# Reshaping a minibinder's interface with a flavin reductase

The starting design is an 86-residue minibinder whose three helices lie against a bacterial NADH-dependent flavin reductase.

Target sequence: MERKALQNVFGQFASGVTVITCTNAEGQPHGATVTAFTAVSLEPRLCQVTMTRKSKACGFLDHSPFAVNILAADQLDIAMHFAGRPATPGPVWADGPTAPILCGSAATLSCTPWRSYDGGDHIIFIGEIVDAQASGKPPLLYYRSTFHDLGDPSVDSLWTLSADDPHSGWFDSTTTFTPFHLTNSGQPA

Starting binder: GPTEEEMEELAEDMAYYHKEVMELMASNIEELKEEGESEAYVRELERQAKRFDDHFTELAQELAKSASAYDRAKAAVSFMIMFLGQ

A model of the two together, with the target as the first chain:
């Protein structure tokens, strides 16, 4: 299989975008933009991040705490900052329970090192999650080698607003949509 | 500071991954055009591709002039590897 064909297939798997943050050898905050993040386990609380061996962060994460900063939709410039394009203004850092964290993210996971594994040209780092916060901001998305905003929720074209019920001050007011004949209405088309 | 060998290796990586990223983005844009995607959406993807091309071009030129760009170029290579599929 040609490498480009495999890369195209990988790109079909939509993901969020993270910046993995830690402390470098000089005690300063360091970050690396990563999309290879996955939840692993709830008991123990584990996640994984997979990082190219060409990244300096591989050395800094070795047996060391780190944080996962799930980027918000308005943080593309932050993703690019950790890709060598300095943002103006730069990222805003804060102290975190295990490692420095970025302000303004959609979510933050603070991790202690669990285990790491050889992943060929990458290293797989497993972290134990000791703190997790979410801000409610919409996330920055990555799909087919392009950054995207989160779109509208999926709707079935057969979904009807039969809640045009004559009693629906609901749609004459600010009340929520109430379908009157729908089963689990999220059913795929 | 980085050695001459490290500078040469990074410059080679920059050129290689820059080309690969631009080819992937161009291929994706062409596929979307053939699928009839909206002109506004395609224009935004072309704008993103142009911004990436400009950034990596400028960074490679800075690296060629000075080792001061070494750490930023190394970060860019890591990013491009991620961008190409992890």

Helix 1 pairs acidic side chains with target Arg3, Lys4, Lys54 and Arg144. Helix 2 follows the target strand around Phe147, while helix 3 rests on target Thr33, Met80 and Ala83. All structures and binding outcomes here are computed rather than measured. Each mutant is built from and compared with the incumbent, the best design so far.

## Helix 3 beside the target's Ala83 and Gly84

The first mutant has asparagine in place of Arg72, which hydrogen-bonds to the backbone of target Gly84 and lies against target Pro86. The binder is predicted to hold the target more loosely than the incumbent does. No reliable bound structure emerges, but asparagine is probably too short to preserve those contacts.

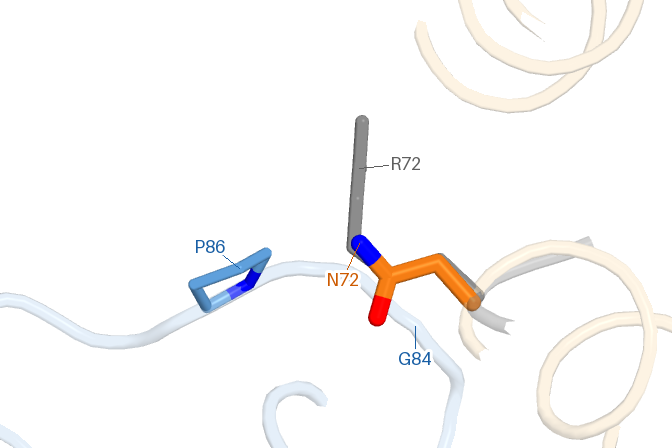
Asparagine in place of Arg72 near target Gly84 and Pro86, with the old side chain gray, the new one orange and target residues blue. Each close-up shows one of several predicted models, with close polar atoms joined by dashes; the description keeps to bonds found in a majority of the models.

Next comes glutamate in place of Ala75, which rests on target Ala83. Set against the incumbent, this mutant is about equal in modelled binding. Glutamate only grazes the target around His30 and Ala83, and binder Glu20 loses its salt bridge to target Arg3. Alanine stays.

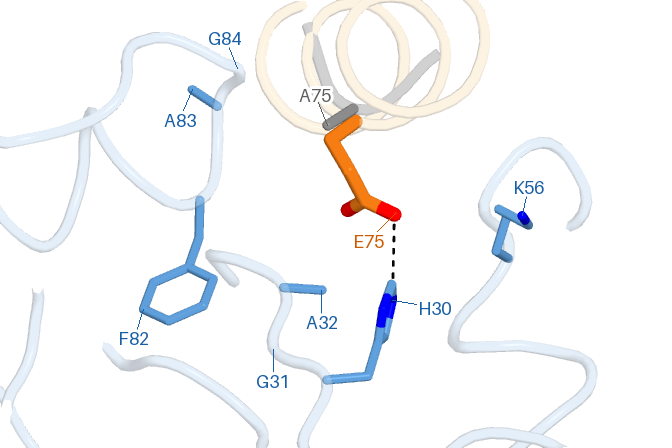
Glutamate in place of Ala75, near target His30, Phe82 and Ala83.

Lysine in place of the same Ala75 yields a binder expected to grip about as firmly as the incumbent. Lysine lies against target Phe82 and Ala83, while helix 1 loses its bonds to target Arg3. The position seems to tolerate flexible side chains of either charge without benefit, and the starting design stands.

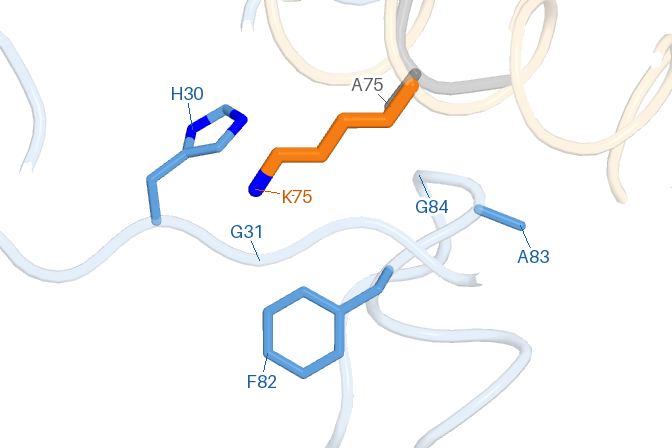
Lysine in place of Ala75, near target Phe82 and Ala83.

## Around the target's Tyr142 and Phe147

This mutant combines serine in place of Tyr17, which brushes target Lys54, with lysine in place of Gln48, which hydrogen-bonds to the backbone of target Phe147. Once both are introduced, the predicted interaction weakens sharply, leaving no dependable placement. Losing the backbone bond may matter, but the substitutions are not tested separately.

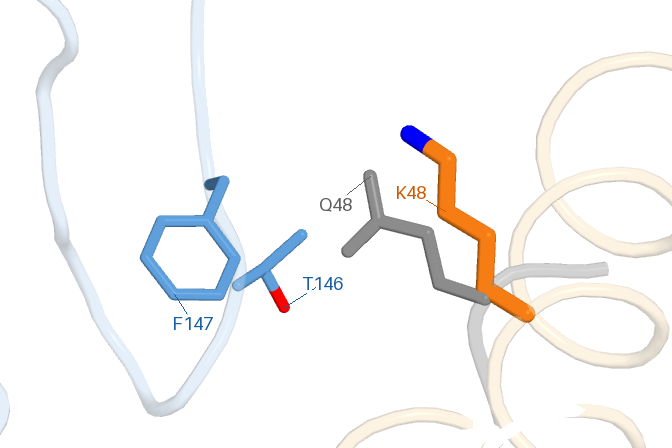
Lysine in place of Gln48, near target Thr146 and Phe147.

Now consider leucine in place of Phe83, which meets target Tyr142 and Ser145 through packing and backbone hydrogen bonds. The binder is predicted to hold on far more tightly, and becomes the incumbent. Leucine keeps the hydrogen bonds and nestles against target Tyr142 and Phe147. Binder Met25, Gln48 and His55 gain contacts too, suggesting that the smaller side chain lets the helices settle closer.

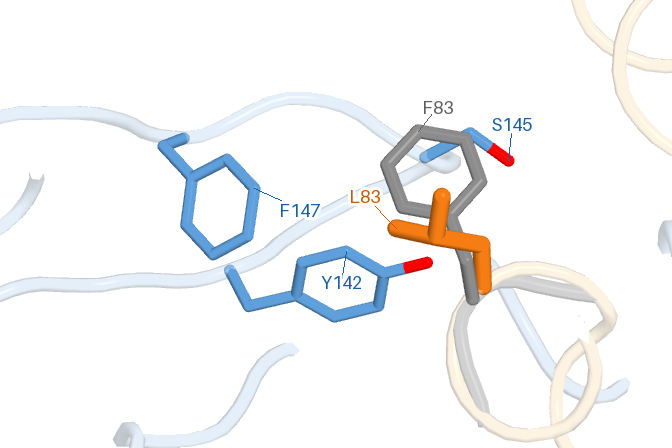
Leucine in place of Phe83, near target Tyr142, Ser145 and Phe147.

## The binder's C-terminus and the interface edges

The next substitution is asparagine in place of Gln86, whose backbone hydrogen-bonds to target His122. Computed binding is essentially indistinguishable from the incumbent's. Asparagine keeps the bond and adds packing against that histidine, apparently to little effect, so it is not adopted.

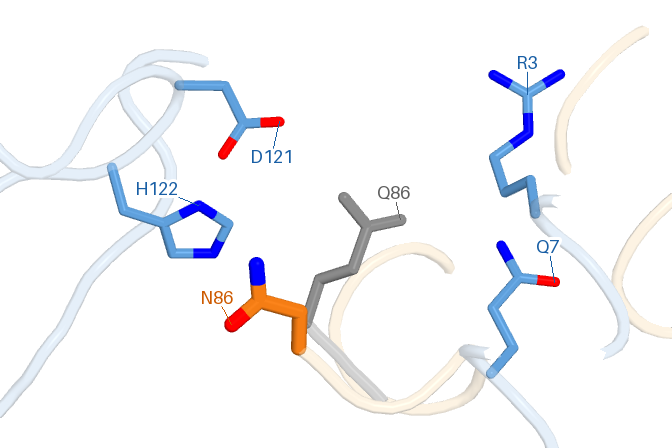
Asparagine in place of Gln86, near target Gln7 and His122.

Phenylalanine in place of Tyr41, which now leans on target His148, comes with isoleucine in place of Ala75, beside target Ala83. The pair yields a far less firm predicted grip. With no trustworthy bound structure, contacts cannot show whether the missing hydroxyl or the added bulk is responsible.

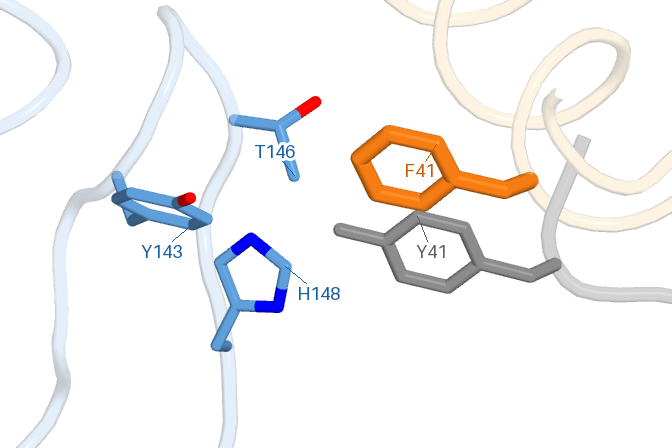
Phenylalanine in place of Tyr41, near target Tyr143, Thr146 and His148.

Another mutant has methionine in place of Glu31, the salt-bridge partner of target Arg144, and alanine in place of Leu59, which skims target Gly84. With both introduced, the modelled interaction weakens greatly. Neither new residue keeps a stable target contact, binder Arg72 loses its bond to target Gly84, and binder Leu83 leaves target Phe147. The lost charge pair, poorer support between the binder's helices, or both could be responsible.

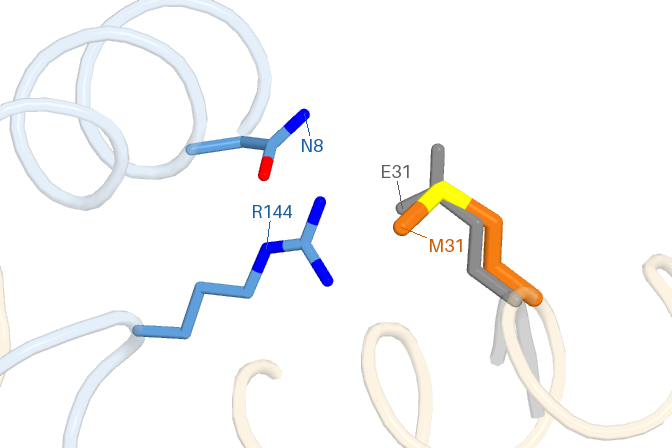
Methionine in place of Glu31, near target Asn8 and Arg144.

Back at the terminus, valine goes in place of Gln86, with its backbone bond to target His122. The binder is expected to hold the target more tightly, and this mutant becomes the incumbent. Valine gives up the hydrogen bond and sits against target Phe10 and His122. A compact nonpolar side chain probably suits these rings better than either amide does.

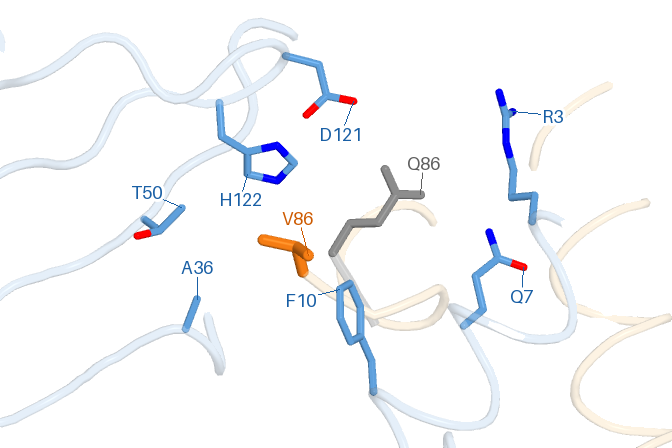
Valine in place of Gln86, near target Phe10 and His122.

Arginine in place of Glu31, which pairs with target Arg144, is combined with arginine in place of Ala76, which lightly touches target Ala83. Against the incumbent, predicted binding is far inferior. Binder Arg31 puts positive charge beside target Arg144, binder Arg76 makes only glancing contacts, and binder Gln48 loses its hold on target Phe147. Repulsion is a likely contributor, though the bulk at position 76 may also matter.

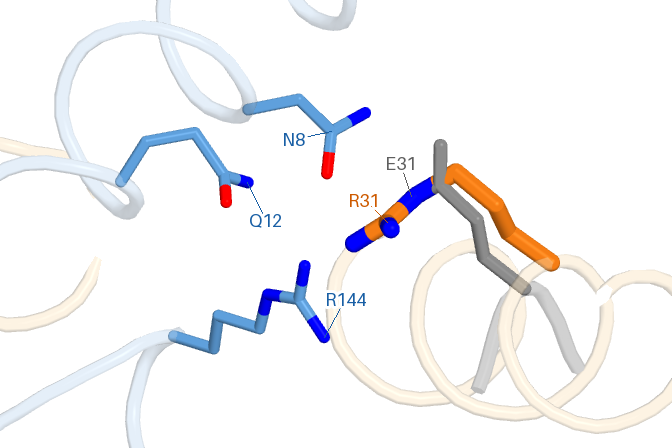
Arginine in place of Glu31, near target Asn8, Gln12 and Arg144.

Phenylalanine in place of Tyr41, against target His148, now appears alone. It yields about as firm a modelled grip as the incumbent's and is not carried forward. The ring still meets the histidine, so the hydroxyl seems dispensable. This points to binder Ile75 as the problem in the earlier pair, perhaps because it branches next to the backbone, unlike glutamate or lysine.

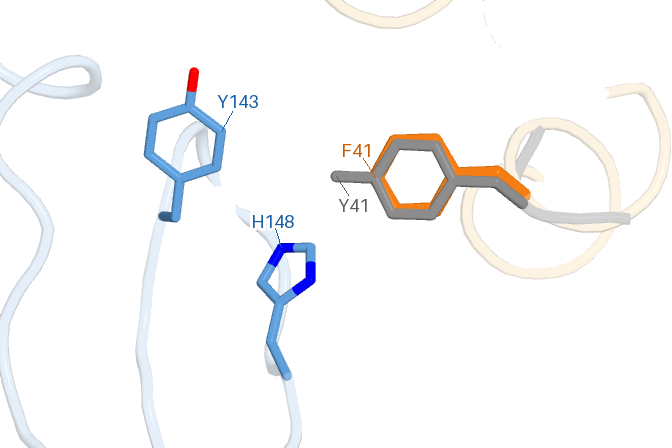
Phenylalanine in place of Tyr41, near target Tyr143 and His148.

## Along helix 3 and its tip

Valine in place of Ala75, on target Ala83, accompanies methionine in place of Phe79, whose ring contacts target Thr33, Met80, Ala83 and Phe147. Once they are introduced, the computed interaction weakens severely, and the binder cannot be placed with confidence. Valine branches as isoleucine does, and methionine may fill the ring's space poorly.

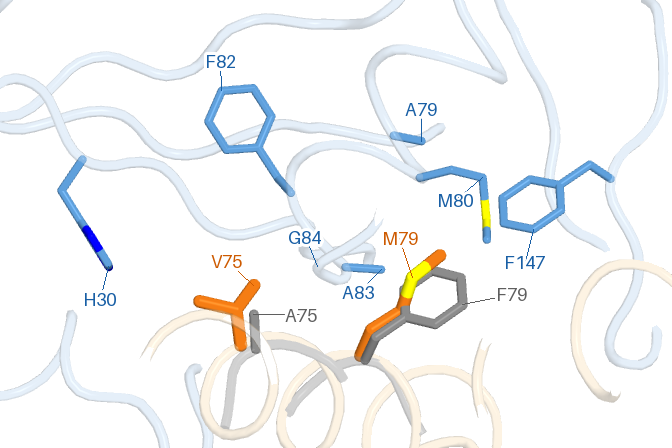
Methionine in place of Phe79 and valine in place of Ala75, near target Met80, Ala83 and Phe147.

The same contacts are at stake with leucine in place of both Ala75 and Phe79. The binder is predicted to hold on far more loosely than the incumbent, again without a reliable structure. Hydrophobic character alone appears insufficient here, though crowding at 75 cannot be separated from losing the ring at 79.

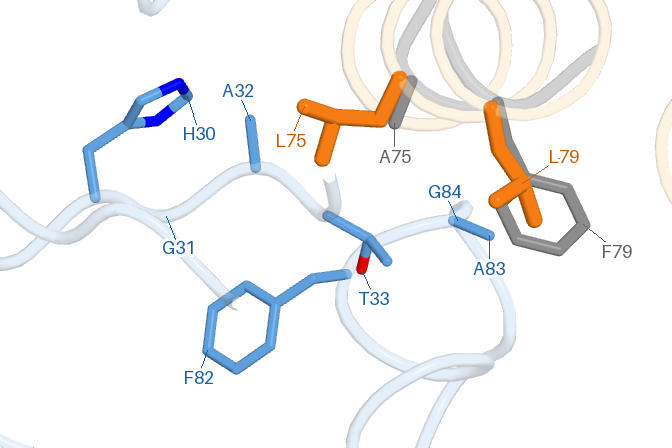
Leucine in place of both Phe79 and Ala75, near target Thr33, Phe82 and Ala83.

Next is arginine in place of Val86, which lies against target Phe10 and His122. Compared with the incumbent, its modelled binding is inferior. Arginine keeps the histidine contact but loses the phenylalanine, supporting the idea that valine's advantage comes from touching both.

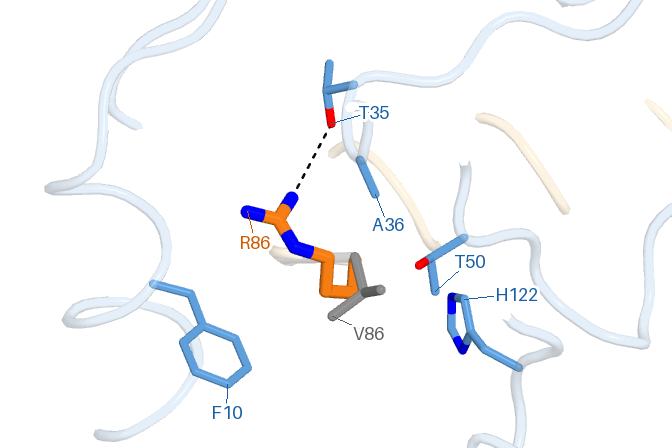
Arginine in place of Val86, near target Phe10 and His122.

Alanine in place of Leu45, which rests on target Thr146, is paired with glutamate in place of Lys74, which hydrogen-bonds to the backbone of target Lys54 and lies against target Lys56. Together they yield a far firmer predicted grip and a new incumbent. Binder Glu74 forms a salt bridge with target Lys56, while binder Ala45 scarcely reaches target Thr146. Binder Asn28 gains contacts with target Arg144 and Ser145, although binder Leu83 loses its bond to that serine and binder Ser78 leaves target Ser55. Turning repulsion into attraction plausibly explains the gain, but neither substitution is tested alone.

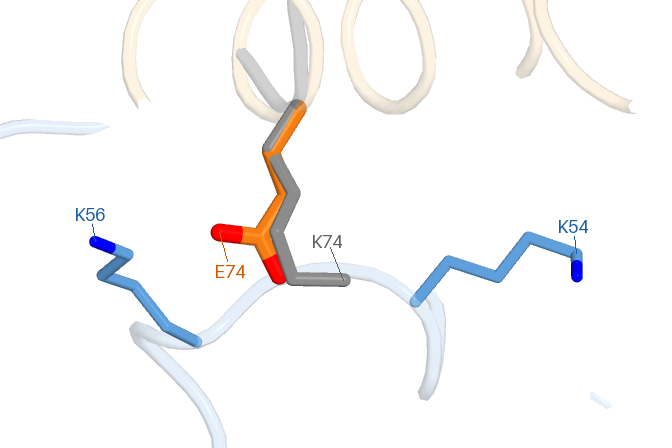
Glutamate in place of Lys74, near target Lys54 and Lys56.

## The whole interface

The best design carries leucine in place of Phe83, valine in place of Gln86, alanine in place of Leu45 and glutamate in place of Lys74. It is predicted to bind far better than the start, with a confidently modelled interface.

Final binder: GPTEEEMEELAEDMAYYHKEVMELMASNIEELKEEGESEAYVREAERQAKRFDDHFTELAQELAKSASAYDRAEAAVSFMIMLLGV

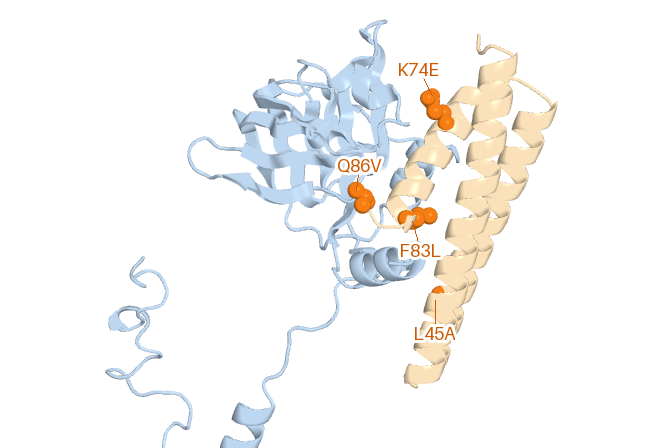
The final complex, with the target pale blue, the binder pale orange and side chains that differ from the start as orange spheres.

The predictions favor nonpolar side chains of the appropriate shape: binder Phe79 against target Met80 and Phe147, leucine at 83 beside target Tyr142, and valine at 86 against target Phe10 and His122. Alanine suffices at binder position 75, and either tyrosine or phenylalanine serves at 41.

Around these, they favor binder Arg72 and Gln48 for hydrogen bonds to the target's backbone, and glutamates at 31 and 74 facing target Arg144 and Lys56. They argue against asparagine at 72 and arginine at 86. Less certainly, since the evidence comes from paired substitutions, they also warn against branched side chains at 75, losing the ring at 79, replacing Gln48, and setting positive charge opposite the target's Arg144 or Lys56.